# Editing an antibody against rubredoxin

The target is rubredoxin from Euryarchaeota.

Target sequence: MVKAATTAKKGSVKKKTATAGKKSATAKKEGAALMRYKCRVCGYVYSPLRGEPHNGIPAGTPFEDLPETYLCPVCGFQGKGKVGKWGFDEWRPTRYVCSMCDYIYDEKRGEPHHGIKPGTKFEDLPEDYVCPVCATDPKIVLRYGNVVKQGFSPLYE

Starting antibody Fv, with heavy (HC) and light (LC) chains each numbered sequentially: VH: QVQLVQSGAEVKKPGASVKVSCKASGYIFTDFYINWMRQAPGQGLEWMGWIDAYNGNTKYADKFQGRVTFTLDTSISTAYMELSRLRSDDTAVYYCARSRGDTRKLLYWGQGTLVTVSS VL: DVVMTQSPLSLPVTLGQPASISCRSSQSLEDAERGILLHWYLQKPGQSPQLLIYKASERASGVPDRFSGSGSGTDFTLKISRVEAEDVGVYYCMQALELPLTFGQGTKLEIK

Predicted starting complex, target first:
């Protein structure tokens, strides 16, 4: 259940932001281990969360832990040759989805009408940022409030 | 407010074609898929396929492959469904609905378009 | 194609009483990154379908708390804790894991 629209929700959830500063170095290493990687040649995205169980790679396997013999599972089928780990780059989402109405914040597009320049990373949005589509629907706002940043999820695709 | 508004009811003879429009408003049209469903009188829902409003890529259910075509006019945020070689069992209400590609939930629906095929 | 089977197909219920609708899929609807790709819709008489529950258990915007969804794998349940007159209509489950998207046959809920 995604109730991030309730702005007053969980004041008791202890301002999770307070813990982020203390774990910045460790969180970077753990975040990198869970990082997705995109094949430069065909666009296939390796997800550590999913793994490739049919290729003997269990869910939870970081890209760094893949064998050096690892090959992109898609490039062969597309006639693009054998692409190893060298053909993959770190990939992070640049589009984020409102849990209430599916509005997509796209970093490339920004929201210039709201003073958010193209290229603005989602993490750099003001802490008072809200979903602009939900904000125009009084039935949503009156019942649930606005959907804040915590009510958005990264779009992996 | 997000809205999908469909064209009006149609009456067709067997062998004809019908083209139903679905005009979107209140959101960025090219961010989503437009799905098409139909519902014969007193029957359940049937997915006919979808179109990616970003690039025009389509997927059609096998039952309709070769008879249905989805198109877009992004300048007016409108999707179209054309069904050819109509039969009496194509009589149904046709719906458009918006989805993302990942969850594929049909969050916003058009009001439906009745297409009646009779001799 | 994933086959979706609903039961019951007809569900007469007394106002204020609970109701339960079952949906079974011919294969698991779980995806490691996208979650459980099972959605529920209500079509009230004369209306378009409306989304009630997505990803098995998440209520869509505007859906009352008396609606809840549960289940995993191939077995799913929609529950209404206290049926109201406005709940009359046909309920559909839909799998969204694979294309084509496929619906259950529908469960017609009526007030006795």
């Amino acid at each position: 259940m995604v109730k991030a629209a309730t702005t007053a929700k969980k004041g008791s959830v202890k301002k999770k932001t307070a813990t982020a500063g203390k774990k910045s170095a460790t969180a970077k290493k753990e975040g990198a281990a869970l990082m997705r990687y995109k094949c430069r040649v065909c666009g296939y995205v390796y997800s550590p969360l999913r793994g490739e169980p049919h290729n003997g790679i269990p869910a939870g396997t970081p890209f760094e832990d893949l064998p050096e013999t690892y090959l992109c599972p898609v490039c062969g089928f597309q006639g693009k040759g054998k692409v190893g780990k060298w053909g993959f780059d770190e990939w992070r989402p640049t589009r984020y989805v409102c849990s209430m109405c599916d509005y997509i914040y796209d970093e490339k597009r920004g929201e210039p009408h709201h003073g958010i320049k193209p290229g603005t990373k989602f993490e750099d949005l003001p802490e008072d940022y809200v979903c602009p589509v939900c904000a125009t629907d009084p039935k949503i706002v009156l019942r649930y409030g606005n959907v804040v940043k915590q009510g958005f999820s990264p779009l992996y695709e | 407010q997000v809205q999908l508004v469909q064209s009006g009811a149609e009456v067709k003879k067997p062998g004809a074609s019908v083209k139903v429009s679905c005009k979107a408003s209140g959101y960025i049209f090219t961010d989503f898929y437009i799905n098409w469903m139909r519902q014969a009188p007193g029957q359940g829902l049937e997915w006919m396929g979808w179109i990616d409003a970003y690039n025009g890529n389509t997927k059609y259910a096998d039952k309709f492959q070769g008879r249905v075509t989805f198109t877009l006019d992004t300048s007016i945020s409108t999707a179209y469904m054309e069904l050819s070689r109509l039969r009496s069992d194509d009589t149904a209400v046709y719906y458009c609905a918006r989805s993302r590609g990942d969850t594929r939930k049909l969050l916003y629906w058009g009001q439906g378009t009745l297409v009646t095929v009779s001799s | 194609d994933v086959v979706m089977t609903q039961s019951p197909l007809s569900l007469p219920v007394t106002l204020g009483q609970p109701a339960s609708i079952s949906c079974r899929s011919s294969q698991s609807l779980e995806d490691a990154e996208r979650g459980i790709l099972l959605h529920w819709y209500l079509q009230k008489p004369g209306q378009s379908p409306q989304l009630l529950i997505y990803k098995a258990s998440e209520r869509a915007s505007g859906v009352p708390d008396r609606f809840s969804g549960s289940g995993s794998g191939t077995d799913f349940t929609l529950k209404i804790s206290r049926v109201e007159a406005e709940d009359v209509g046909v309920y559909y489950c839909m799998q969204a894991l694979e294309l084509p998207l496929t619906f259950g046959q529908g469960t017609k809920l009526e007030i006795k």

All structures and effects on binding described here are computed predictions, not laboratory measurements.

Round 1. What does HC Phe32His do in CDR-H1? Prediction: the replacement is beneficial. Phenylalanine rests against target Asp102 and Ile104, while histidine keeps the Ile104 contact and hydrogen bonds to the backbone of target Asp102. A ring with a polar edge seems to suit this spot, and the variant becomes the parent, the design on which the next round builds.

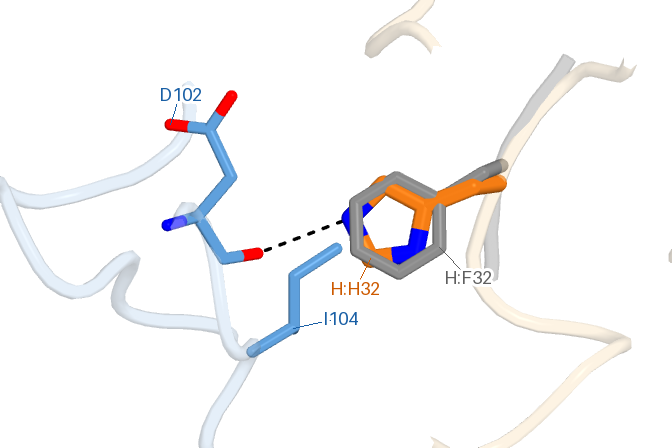
HC Phe32His beside target Asp102 and Ile104, with the old side chain gray, the new one orange and target residues blue. Only one of the repeated predictions is pictured each time, with dashes for its possible hydrogen bonds; only those that persist from model to model count as bonds in the text.

Round 2. How does the pair HC Asp31Tyr/LC Glu33Tyr fare in CDR-H1 and CDR-L1? Prediction: it is strongly deleterious. In the parent, HC Asp31 forms a salt bridge with target Arg109, and LC Glu33 pairs with target Arg36 and Arg50 while hydrogen bonding to Ser47. The variant cannot be placed reliably, possibly because neutral tyrosines cannot supply those charge pairs. The parent stays.

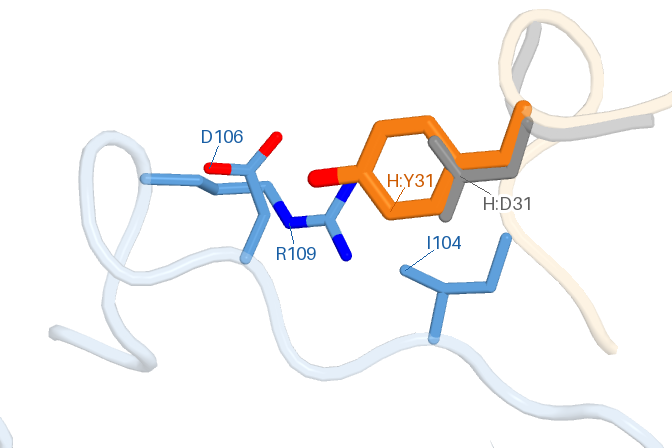
HC Asp31Tyr overlaid on the parent's pose, near target Ile104, Asp106 and Arg109.

Round 3. What follows from HC Tyr108Arg in CDR-H3? Prediction: a strongly deleterious effect, so tyrosine remains. It only grazes target Cys101, yet with arginine no dependable binding pose emerges. So small a contact does not explain the result, though the ring may help support the loop.

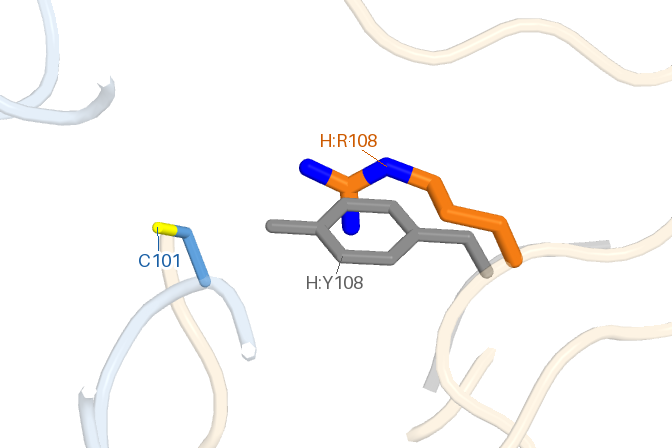
HC Tyr108Arg next to target Cys101.

Round 4. What happens with HC Asp31Asn in CDR-H1? Prediction: this is strongly deleterious and is dropped. Aspartate lies against target Ile104 and pairs with Arg109, whereas the asparagine variant has no trustworthy pose. Because asparagine is nearly the same size but uncharged, the negative charge is probably what matters here.

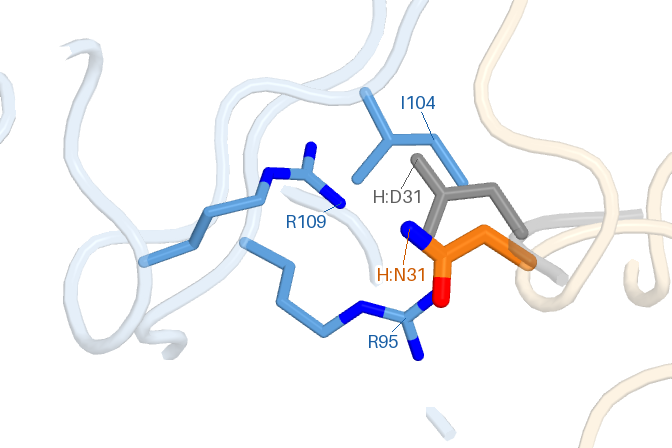
HC Asp31Asn overlaid on the parent's pose, with target Arg95, Ile104 and Arg109.

Round 5. Does LC Arg59Trp in CDR-L2 make a difference? Prediction: it is beneficial and joins the parent. Arginine has no consistent partner on the target, while tryptophan reaches target Met1. A broad ring against a nonpolar side chain could account for the gain, although chain ends are often mobile, which makes this explanation tentative.

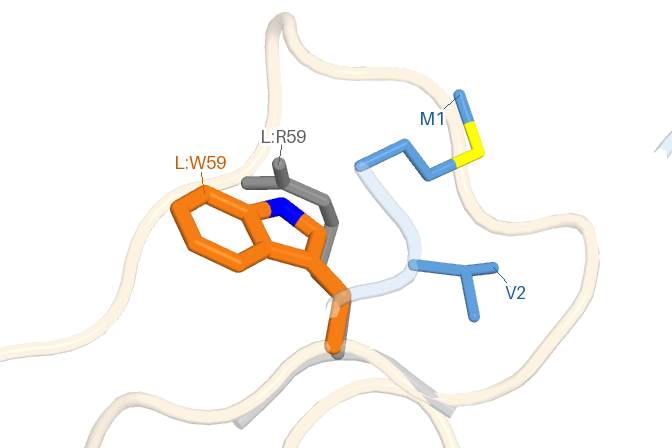
LC Arg59Trp with target Met1 and Val2.

Round 6. What about LC Lys55Gly, also in CDR-L2? Prediction: the effect is about neutral, and the parent keeps lysine. Neither residue engages the target steadily, which probably explains why the side chain is dispensable. Elsewhere, HC His32 picks up its intermittent contact with target Ile104, with no evident benefit.

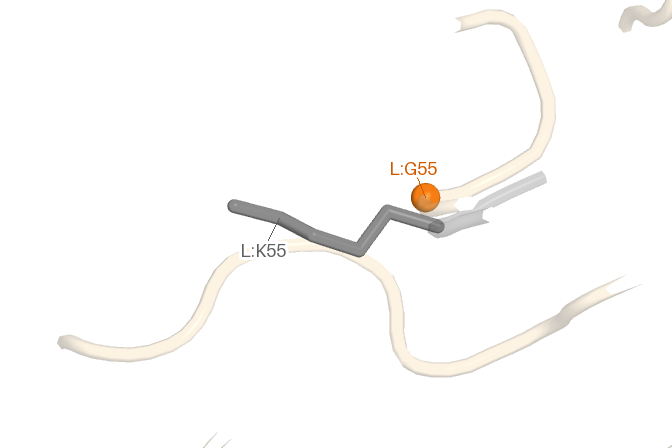
LC Lys55Gly, with no target residue near enough to draw.

Round 7. Where does HC Leu107Tyr/LC Glu33Asp, in CDR-H3 and CDR-L1, leave the design? Prediction: the combination is strongly deleterious and is discarded. HC Leu107 sits against target Cys101 and Asp102, and LC Glu33 reaches target Arg36, Ser47, Leu49 and Arg50. The variant's placement is too uncertain to read. Tyrosine may be too bulky, or aspartate too short for the salt bridges, but the two effects cannot be separated.

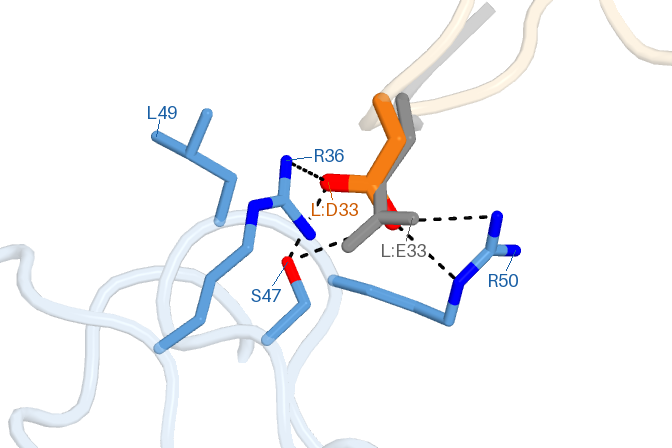
LC Glu33Asp among target Arg36, Ser47, Leu49 and Arg50.

Round 8. What is the effect of HC Arg98Ser at the base of CDR-H3? Prediction: strongly deleterious, leaving the parent unchanged. Arginine hydrogen bonds to the backbone of target Cys101, which serine appears too short to reach. HC Tyr108 bonds to that backbone instead, but HC Gln1 loses target Thr136 and Asp137, and LC Ser61 loses target Met100. Arginine may therefore help seat both chains.

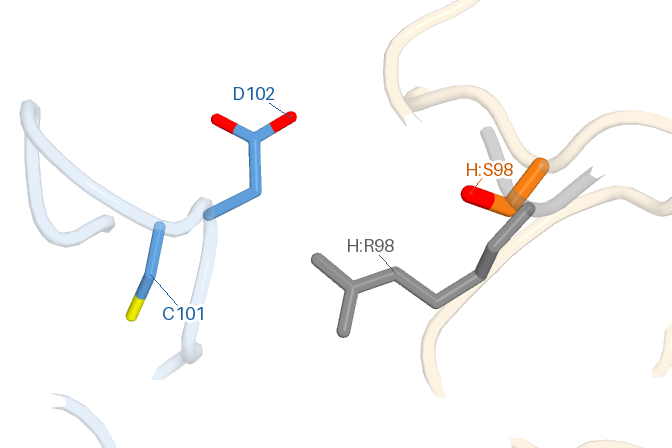
HC Arg98Ser near target Cys101 and Asp102.

Round 9. How does the design respond to HC Arg100Thr/LC Ser61Tyr in CDR-H3 and CDR-L2? Prediction: the pair is beneficial, and both replacements carry forward. Threonine gives up arginine's contact with target Val97 and its salt bridge to target Asp102, though it still touches the latter. Serine meets only target Met100, whereas tyrosine also covers Ile140 and Tyr144. Among other shifts, HC Asp102 gains target Leu155 and LC Ala32 gains target Leu49. Wider nonpolar contact may outweigh the lost charge pair, but neither replacement is tested alone.

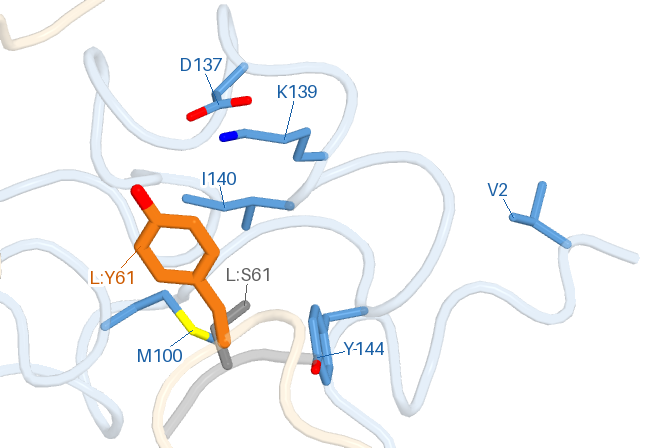
LC Ser61Tyr and nearby target residues, including Met100, Ile140 and Tyr144.

Round 10. What comes of HC His32Ile/HC Arg98Asn in CDR-H1 and CDR-H3? Prediction: together they are strongly deleterious, and neither is kept. The hydrogen bonds to the target backbone at Asp102 and Cys101 both disappear. Isoleucine finds no lasting contact, and asparagine merely brushes target Asp102. HC Asp31 also ends up near the similarly charged target Asp106, so repulsion may add to the cost.

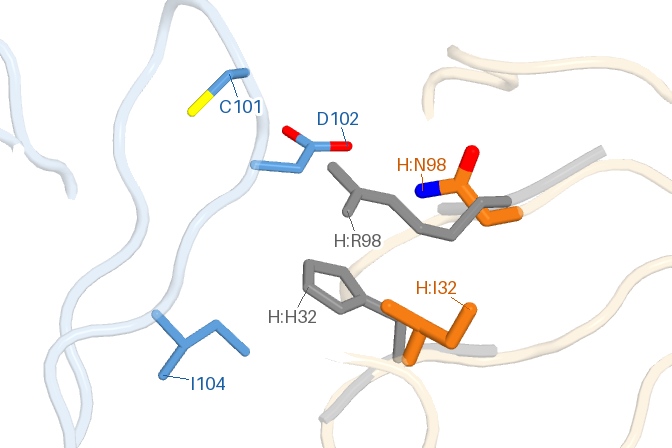
HC His32Ile/HC Arg98Asn with target Cys101, Asp102 and Ile104.

Round 11. What does LC Ala32Asp/LC Tyr61Ser change in CDR-L1 and CDR-L2? Prediction: the effect is deleterious, so the parent stands. Alanine nestles against target Leu49 and Arg50, while aspartate only skims Leu49 and Ala59. Serine retains target Ile140 but loses Met100 and Tyr144. The antibody also shifts, and the backbone hydrogen bond from LC Gly62 to target Tyr144 breaks. Poorer packing at either site could be responsible.

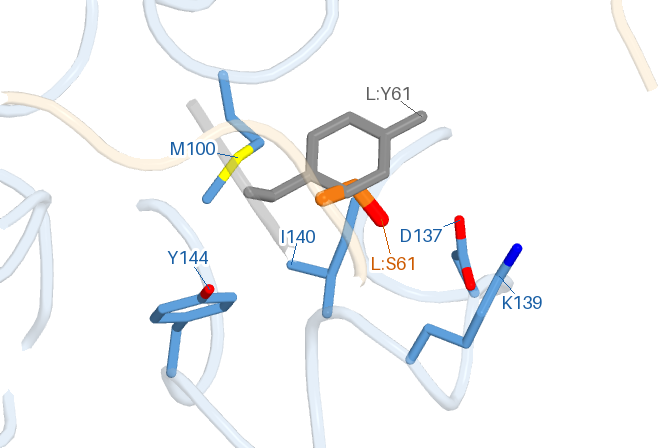
LC Tyr61Ser amid target residues including Met100, Ile140 and Tyr144.

Round 12. How does HC Asp31Tyr/HC Arg98Met play out in CDR-H1 and CDR-H3? Prediction: it is strongly deleterious and is set aside. Tyrosine lies against target Ile104, Asp106 and Arg109 and hydrogen bonds to Asp106, while methionine touches target Asp102. These contacts apparently cannot make up for losing the salt bridge to target Arg109 and the bond to the Cys101 backbone, in line with rounds 4 and 8.

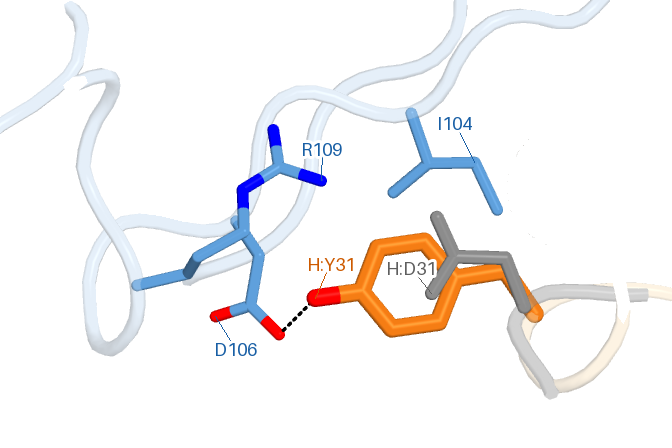
HC Asp31Tyr beside target Ile104, Asp106 and Arg109.

Round 13. What if LC Ala32Gly/LC Tyr54Phe alters CDR-L1 and the framework? Prediction: the outcome is deleterious, and the parent is retained. Without alanine's methyl group, glycine hardly reaches target Leu49 and Arg50. Without tyrosine's hydroxyl, phenylalanine cannot hydrogen bond to the backbone of target Ser99. Either small deletion, or both, may explain the decline.

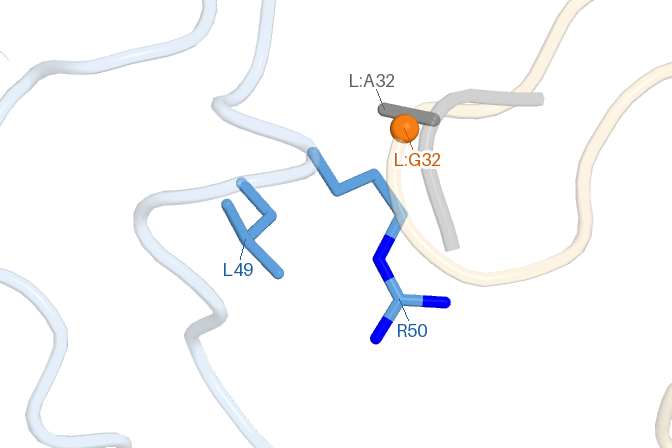
LC Ala32Gly next to target Leu49 and Arg50.

Round 14. What results from HC Leu107Phe/LC Tyr61Ala in CDR-H3 and CDR-L2? Prediction: this pair is deleterious and is not adopted. Phenylalanine contacts target Cys101 as leucine does, and alanine keeps target Met100 and Ile140 but loses Tyr144. HC Lys105 gains a hydrogen bond to the backbone of target Ser99. The missing tyrosine ring is a plausible cause, although extra bulk at HC 107 may also matter.

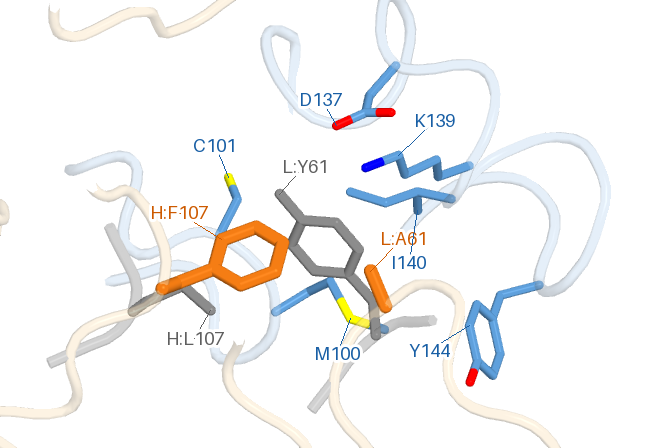
HC Leu107Phe/LC Tyr61Ala with target residues including Met100, Cys101, Ile140 and Tyr144.

The best design overall is the parent from round 9, carrying HC Phe32His/HC Arg100Thr/LC Arg59Trp/LC Ser61Tyr. Together these replacements are predicted to be strongly beneficial relative to the start, and the interface is modelled with confidence.

Final sequence: VH: QVQLVQSGAEVKKPGASVKVSCKASGYIFTDHYINWMRQAPGQGLEWMGWIDAYNGNTKYADKFQGRVTFTLDTSISTAYMELSRLRSDDTAVYYCARSTGDTRKLLYWGQGTLVTVSS VL: DVVMTQSPLSLPVTLGQPASISCRSSQSLEDAERGILLHWYLQKPGQSPQLLIYKASEWAYGVPDRFSGSGSGTDFTLKISRVEAEDVGVYYCMQALELPLTFGQGTKLEIK

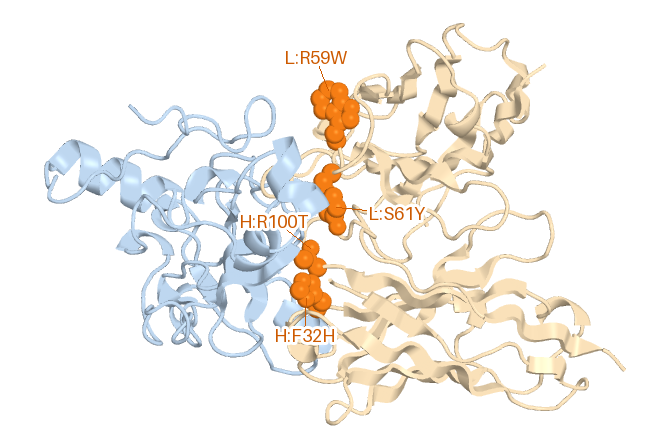
The final complex, with the target pale blue, the antibody pale orange and side chains that differ from the start as orange spheres.

For this target, the predictions favor hydrogen bonds to the backbone from Ser99 to Asp102. These come from a polar ring at HC His32, a long donor at HC Arg98 and a hydroxyl at LC Tyr54. They also favor complementary charges: HC Asp31 facing target Arg109, LC Glu33 facing target Arg36 and, though never varied, HC Lys105 facing target Asp102.

Around these polar contacts, the preferred design places a large aromatic at LC 61 against target Met100, Ile140 and Tyr144, alanine at LC 32 against target Leu49, and leucine at HC 107 against target Cys101. It also accommodates threonine at HC 100. The evidence for these positions, as for LC 33 and LC 54, comes only from paired replacements. Tryptophan at LC 59 is favored on its own, but its contact with target Met1 does not persist in the final model.

Above all, the predictions argue against neutralizing HC Asp31 or replacing HC Arg98, even when the new side chains offer more surface to pack against the target.